Biochemist: The target is a YhbY family RNA-binding protein from a Myxococcales bacterium, possibly just one domain of it. The binder is an antibody Fv.

Target: MAPSTKDLAGFQRRHLRKLAHSRKPIVFVGDAGVSDAVVAALDAALADHELVKVKLPGAEGKKALAAELAKRSSANLCGLVGHMAILFRPDPDESQIDLPTREN

Starting design: VH: QVQLVQSGAEVKKPGASVKVSCKASGYNFLANFLHWVRQAPGQGLEWMGETLVALGTTTYNEKFKGKATMTRDTSTSTAYMELSSLRSEDTAVYYCTIGLTDEYDVRYWGQGTLVTVSS VL: DIVMTQTPLSLSVTPGQPASISCRSSQSSVNGGVIIRIEWYLQKPGQSPKLLIYKNSRRASGVPDRFSGSGSGTDFTLKISRVEAEDVGVYYCFQYSDDVSTFGQGTKLEIK

Where is the site?

Structural biologist: It spans an alanine-rich helix from Ala37 to His49, the region around Ile26, and an acidic loop from Asp91 to Asp98. Antibody positions carry HC or LC, for heavy or light chain, and are numbered sequentially along each; unlabelled residues are the target's. All structures and effects on binding here come from computation, not measurement.

Biochemist: The first trial is HC N32S + HC Y104F + LC R58L + LC Y96L. How does it compare with our reference, the starting design?

Structural biologist: It is a far poorer predicted binder, with no reliable placement on the target. The original residues only graze Ala44, Ala47, Asp91, Asp93 and Gln96, so their contacts don't explain the loss.

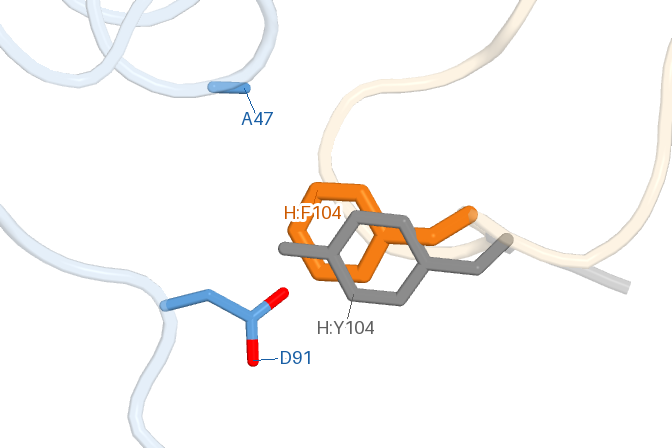
HC Y104F near Ala47 and Asp91, with the old side chain gray, the new one orange and target residues blue. Throughout, dashed lines are the polar contacts of just the one model drawn; the text follows the consensus of the predictions, so the two can differ.

Biochemist: What about HC L52I alone?

Structural biologist: That is predicted to impair binding severely. HC Leu52, in CDR-H2, rests against Ile26 and Ala41, whereas the variant finds no convincing fit. Isoleucine is equally hydrophobic but branches nearer the backbone, so shape probably matters.

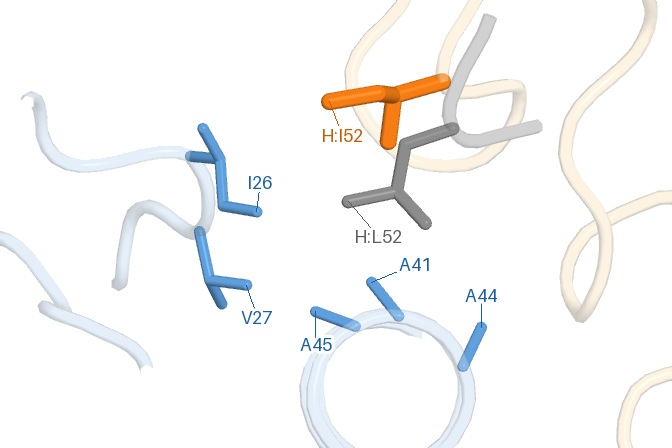
HC L52I with Ile26, Val27, Ala41, Ala44 and Ala45.

Biochemist: And HC T58M + LC R37Y?

Structural biologist: Predicted binding weakens sharply, and the complex becomes uncertain. HC Thr58 has no stable contact, while LC Arg37, in CDR-L1, hydrogen-bonds to the Glu94 backbone and lies against Gln96. Removing a positive charge beside this acidic loop is the likelier cause, though it isn't isolated.

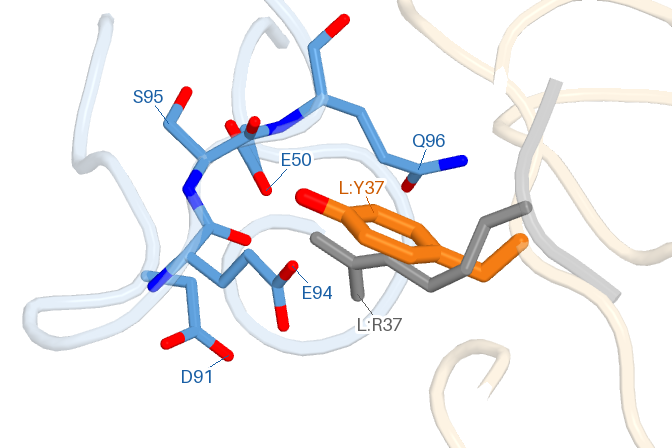
LC R37Y, overlaid on the earlier pose, with Glu50, Asp91, Glu94 and Gln96.

Biochemist: What comes of HC L55V + LC I35T + LC S57K + LC D98F?

Structural biologist: A better predicted binder, which becomes the reference. In CDR-L3, LC Asp98 only skims His49, but phenylalanine covers Arg23, Lys24, Ile26 and His49. LC Thr35 keeps the hydrogen bonds to Gln96 and adds one to its backbone. LC Lys57 brings positive charge near Glu94. HC Val55 retains Ala41 but gives up leucine's contacts with Val27, Ala37 and Val38. No single change can take the credit.

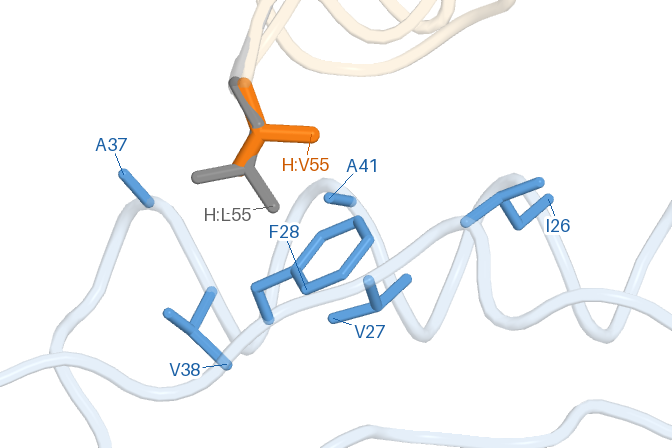
HC L55V with Val27, Ala37, Val38 and Ala41.

Biochemist: From there, what does HC L52Y do?

Structural biologist: It is predicted to diminish binding greatly, leaving no trustworthy arrangement. Tyrosine may be too bulky for the space by Ile26 and Ala41. With the isoleucine result, that suggests a close fit around leucine.

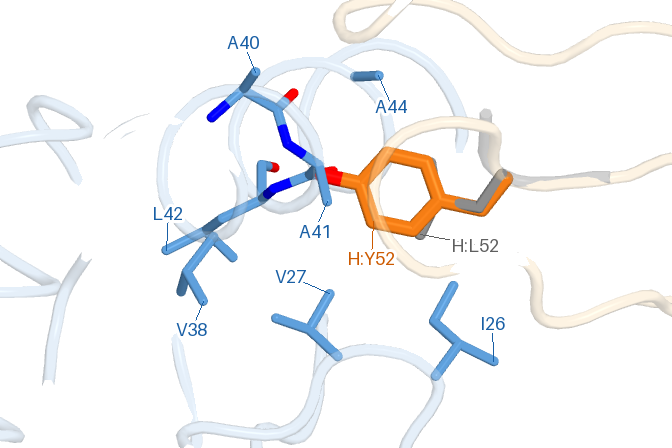
HC L52Y, overlaid on the earlier pose, with Ile26, Val38, Ala41 and Ala44.

Biochemist: And LC K57H?

Structural biologist: That is predicted to weaken binding. Histidine hydrogen-bonds to Glu94, which lysine only brushes, but neighbouring LC Arg58 loses its salt bridge to Asp93. Histidine is mostly neutral, so CDR-L2 may need the charge more than the hydrogen bond.

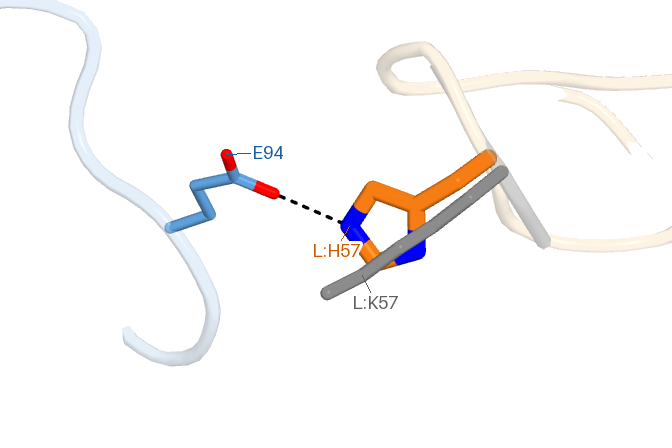
LC K57H beside Glu94.

Biochemist: How does HC F33L + LC G32R fare?

Structural biologist: It is a much poorer predicted binder, with no dependable docking. HC Phe33, in CDR-H1, spans Ile26, Ala44, Ala45, Asp48 and His49, a surface leucine may be too small to cover. LC Gly32 has no lasting contact, but replacing it could distort its loop.

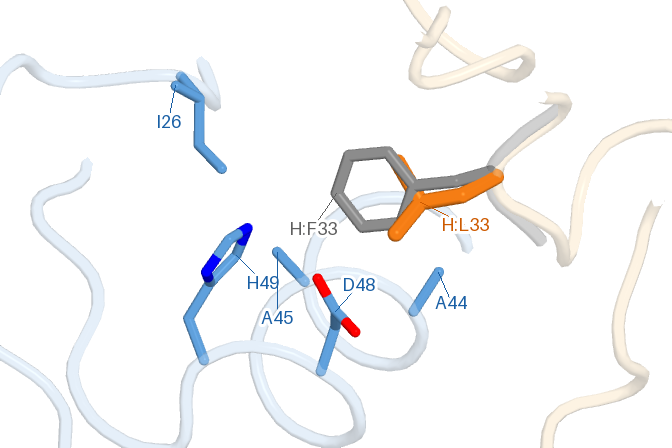
HC F33L with Ile26, Ala44, Ala45, Asp48 and His49.

Biochemist: What about HC T101V?

Structural biologist: It is predicted to improve binding, and joins the reference. Both side chains sit against Ala44 and Ala47 from CDR-H3. Valine swaps a hydroxyl for a methyl, which probably suits these nonpolar neighbours, even though HC Phe33 loses touch with Ile26.

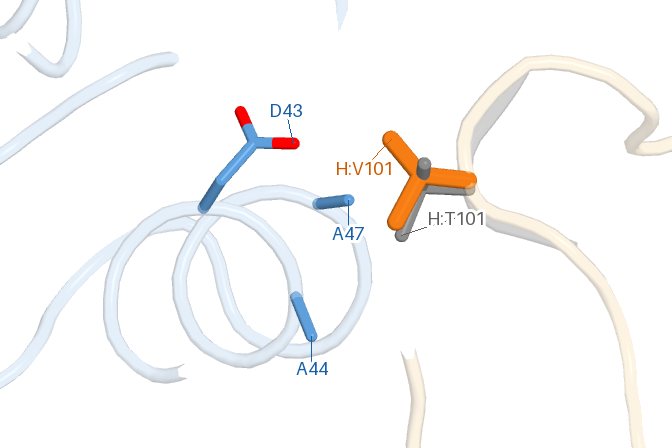
HC T101V with Asp43, Ala44 and Ala47.

Biochemist: And HC A54G + HC Y104R?

Structural biologist: The pair is predicted to strengthen binding, so both carry forward. Where HC Tyr104 grazes Ala47, arginine hydrogen-bonds to its backbone and forms a salt bridge with Asp48. HC Gly54 gives up most of alanine's contact with Ala37, Ala40 and Ala41, perhaps letting the helix settle closer: HC Leu30 gains Ala37, HC Val55 gains Val38 and HC Phe33 regains Ile26. HC Glu50 also no longer crowds the like-charged Asp48. These gains seemingly outweigh losing the links from LC Lys55 to Asp93 and LC Tyr96 to Asp48.

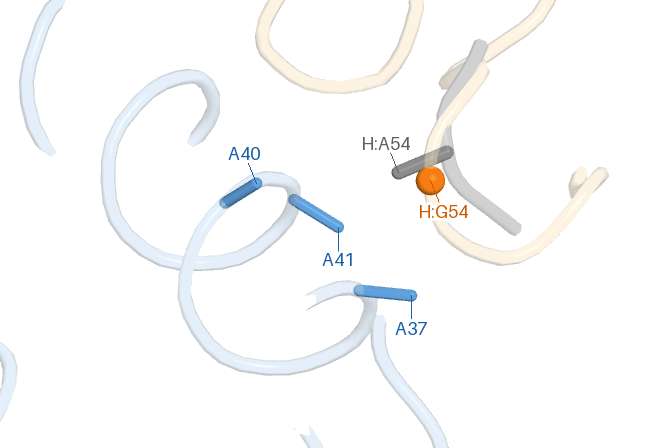
HC A54G with Ala37, Ala40 and Ala41.

Biochemist: What happens with HC G54L + HC T57M + LC N31L + LC K55Y?

Structural biologist: Predicted binding is badly impaired, and no credible complex emerges. The changes remove side chains that hydrogen-bond to the Ile26 backbone (HC Thr57) and Ser22 (LC Asn31), and one that pairs with Asp91 (LC Lys55). HC Leu54 also adds bulk beside the helix. Any could contribute.

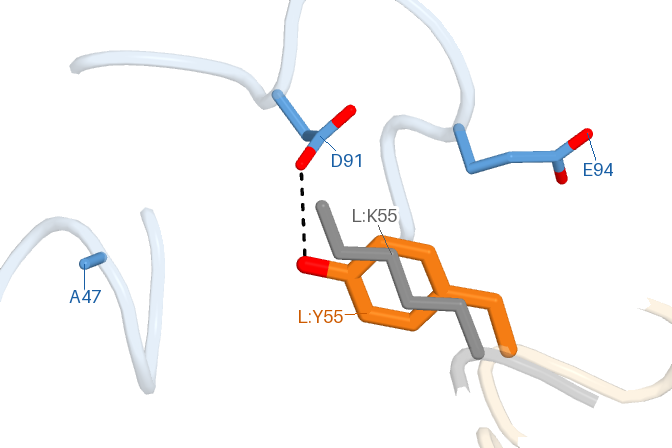
LC K55Y with Ala47, Asp91 and Glu94.

Biochemist: And HC A31Y + HC G54F + LC R37Y + LC Y96T?

Structural biologist: A far poorer predicted binder, whose placement is unresolved. Two rings replace small residues facing the helix alanines, and may crowd them. LC Arg37's salt bridges to Glu50 and Asp91 go, as does the LC Tyr96 ring against Asp48.

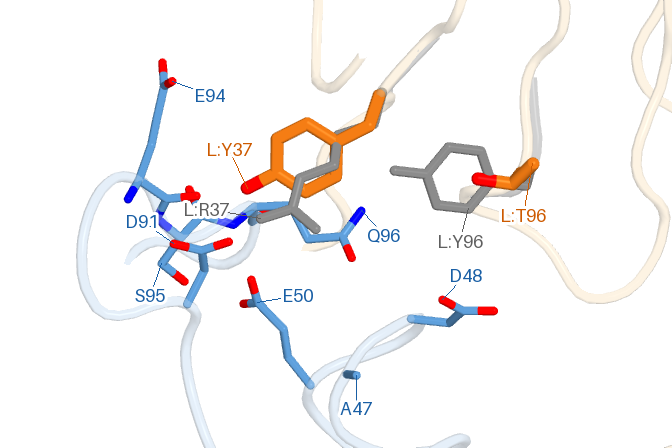
LC R37Y + LC Y96T, overlaid on the earlier pose, with Asp48, Glu50, Asp91 and Gln96.

Biochemist: What of HC G54F + HC V55M + LC K55N + LC R58N?

Structural biologist: These are predicted to diminish binding drastically, again without a reliable structure. The HC changes add bulk near Ala37, Val38 and Ala41, while the LC changes remove the charges paired with Asp91 and Asp93. Crowding and lost attraction are both plausible.

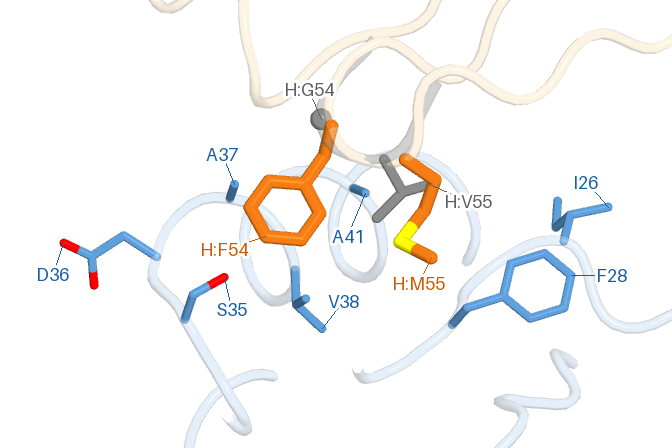
HC V55M + HC G54F, overlaid on the earlier pose, with Phe28, Ala37, Val38 and Ala41.

Biochemist: Does LC S97A matter?

Structural biologist: Predicted binding is essentially unchanged, and the reference stays. Serine just brushes Gln96 and alanine His49, so the hydroxyl appears dispensable here.

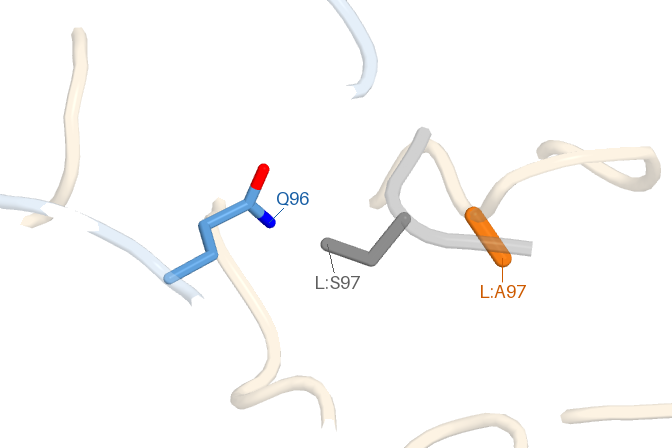
LC S97A near Gln96.

Biochemist: And LC G33S?

Structural biologist: It is about as good a predicted binder, and isn't kept. Glycine skims Leu19 and Gln96 through Asp98; serine leans on Leu19 alone, apparently an even trade.

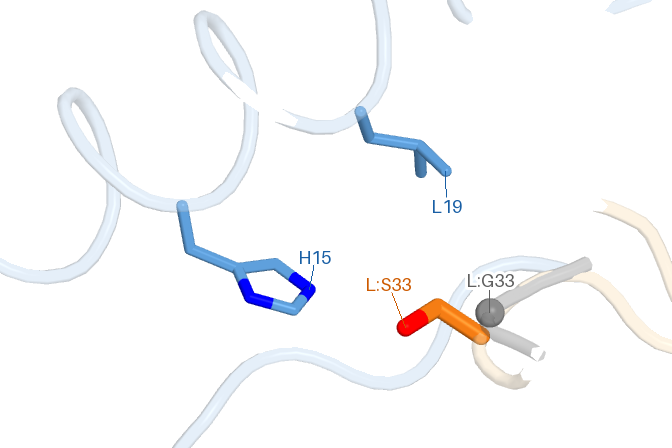
LC G33S with His15 and Leu19.

Biochemist: How about HC V55L + HC R104K + LC R58N + LC F98E?

Structural biologist: Together they are predicted to weaken binding greatly, despite new contacts. HC Leu55 adds Val27, and LC Glu98 forms a salt bridge with Arg23, where phenylalanine by now only grazes His49. But HC Lys104 pairs with Asp93 instead of holding Ala47 and Asp48, LC Asn58 lets go of Asp93, and HC Leu30 loses Ala37. Those losses may dominate.

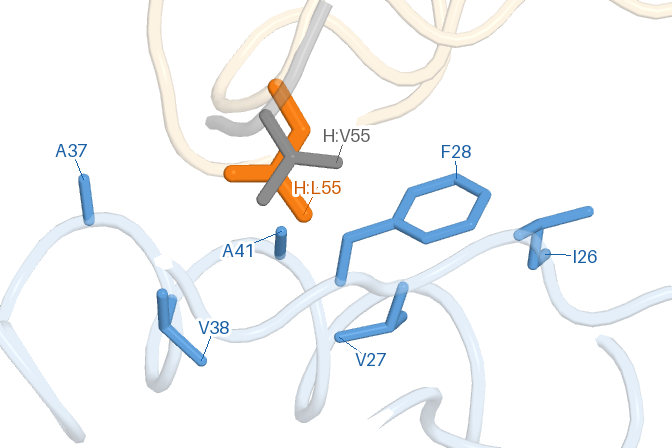
HC V55L with Val27, Val38 and Ala41.

Biochemist: Which design is best overall?

Structural biologist: The one with HC A54G + HC L55V + HC T101V + HC Y104R + LC I35T + LC S57K + LC D98F. It is a far better predicted binder than the start, with a confidently modelled interface.

Final design: VH: QVQLVQSGAEVKKPGASVKVSCKASGYNFLANFLHWVRQAPGQGLEWMGETLVGVGTTTYNEKFKGKATMTRDTSTSTAYMELSSLRSEDTAVYYCTIGLVDERDVRYWGQGTLVTVSS VL: DIVMTQTPLSLSVTPGQPASISCRSSQSSVNGGVTIRIEWYLQKPGQSPKLLIYKNKRRASGVPDRFSGSGSGTDFTLKISRVEAEDVGVYYCFQYSFDVSTFGQGTKLEIK

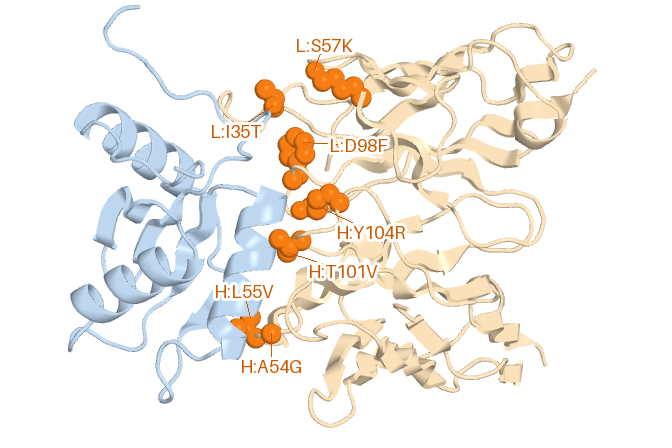
The final complex, with the target pale blue, the binder pale orange and side chains that differ from the start as orange spheres.

Biochemist: So what does this target want?

Structural biologist: Against the helix and Ile26, the predictions favor closely fitting hydrophobic side chains, with single changes supporting HC Leu52 and HC Val101. HC Phe33 and HC Val55 complete that patch, beside a small HC Gly54.

Opposite the acidic residues they favor positive charge: HC Arg104 for Asp48, LC Arg37 for Glu50 and Asp91, and LC Lys55, LC Lys57 and LC Arg58 for Asp91, Glu94 and Asp93, respectively. HC Thr57 and LC Thr35 hydrogen-bond to the backbone at Ile26 and Gln96.

They argue against reshaping HC Leu52, adding bulk at HC position 54 or removing those charges, though the last two lessons rest mostly on combined changes.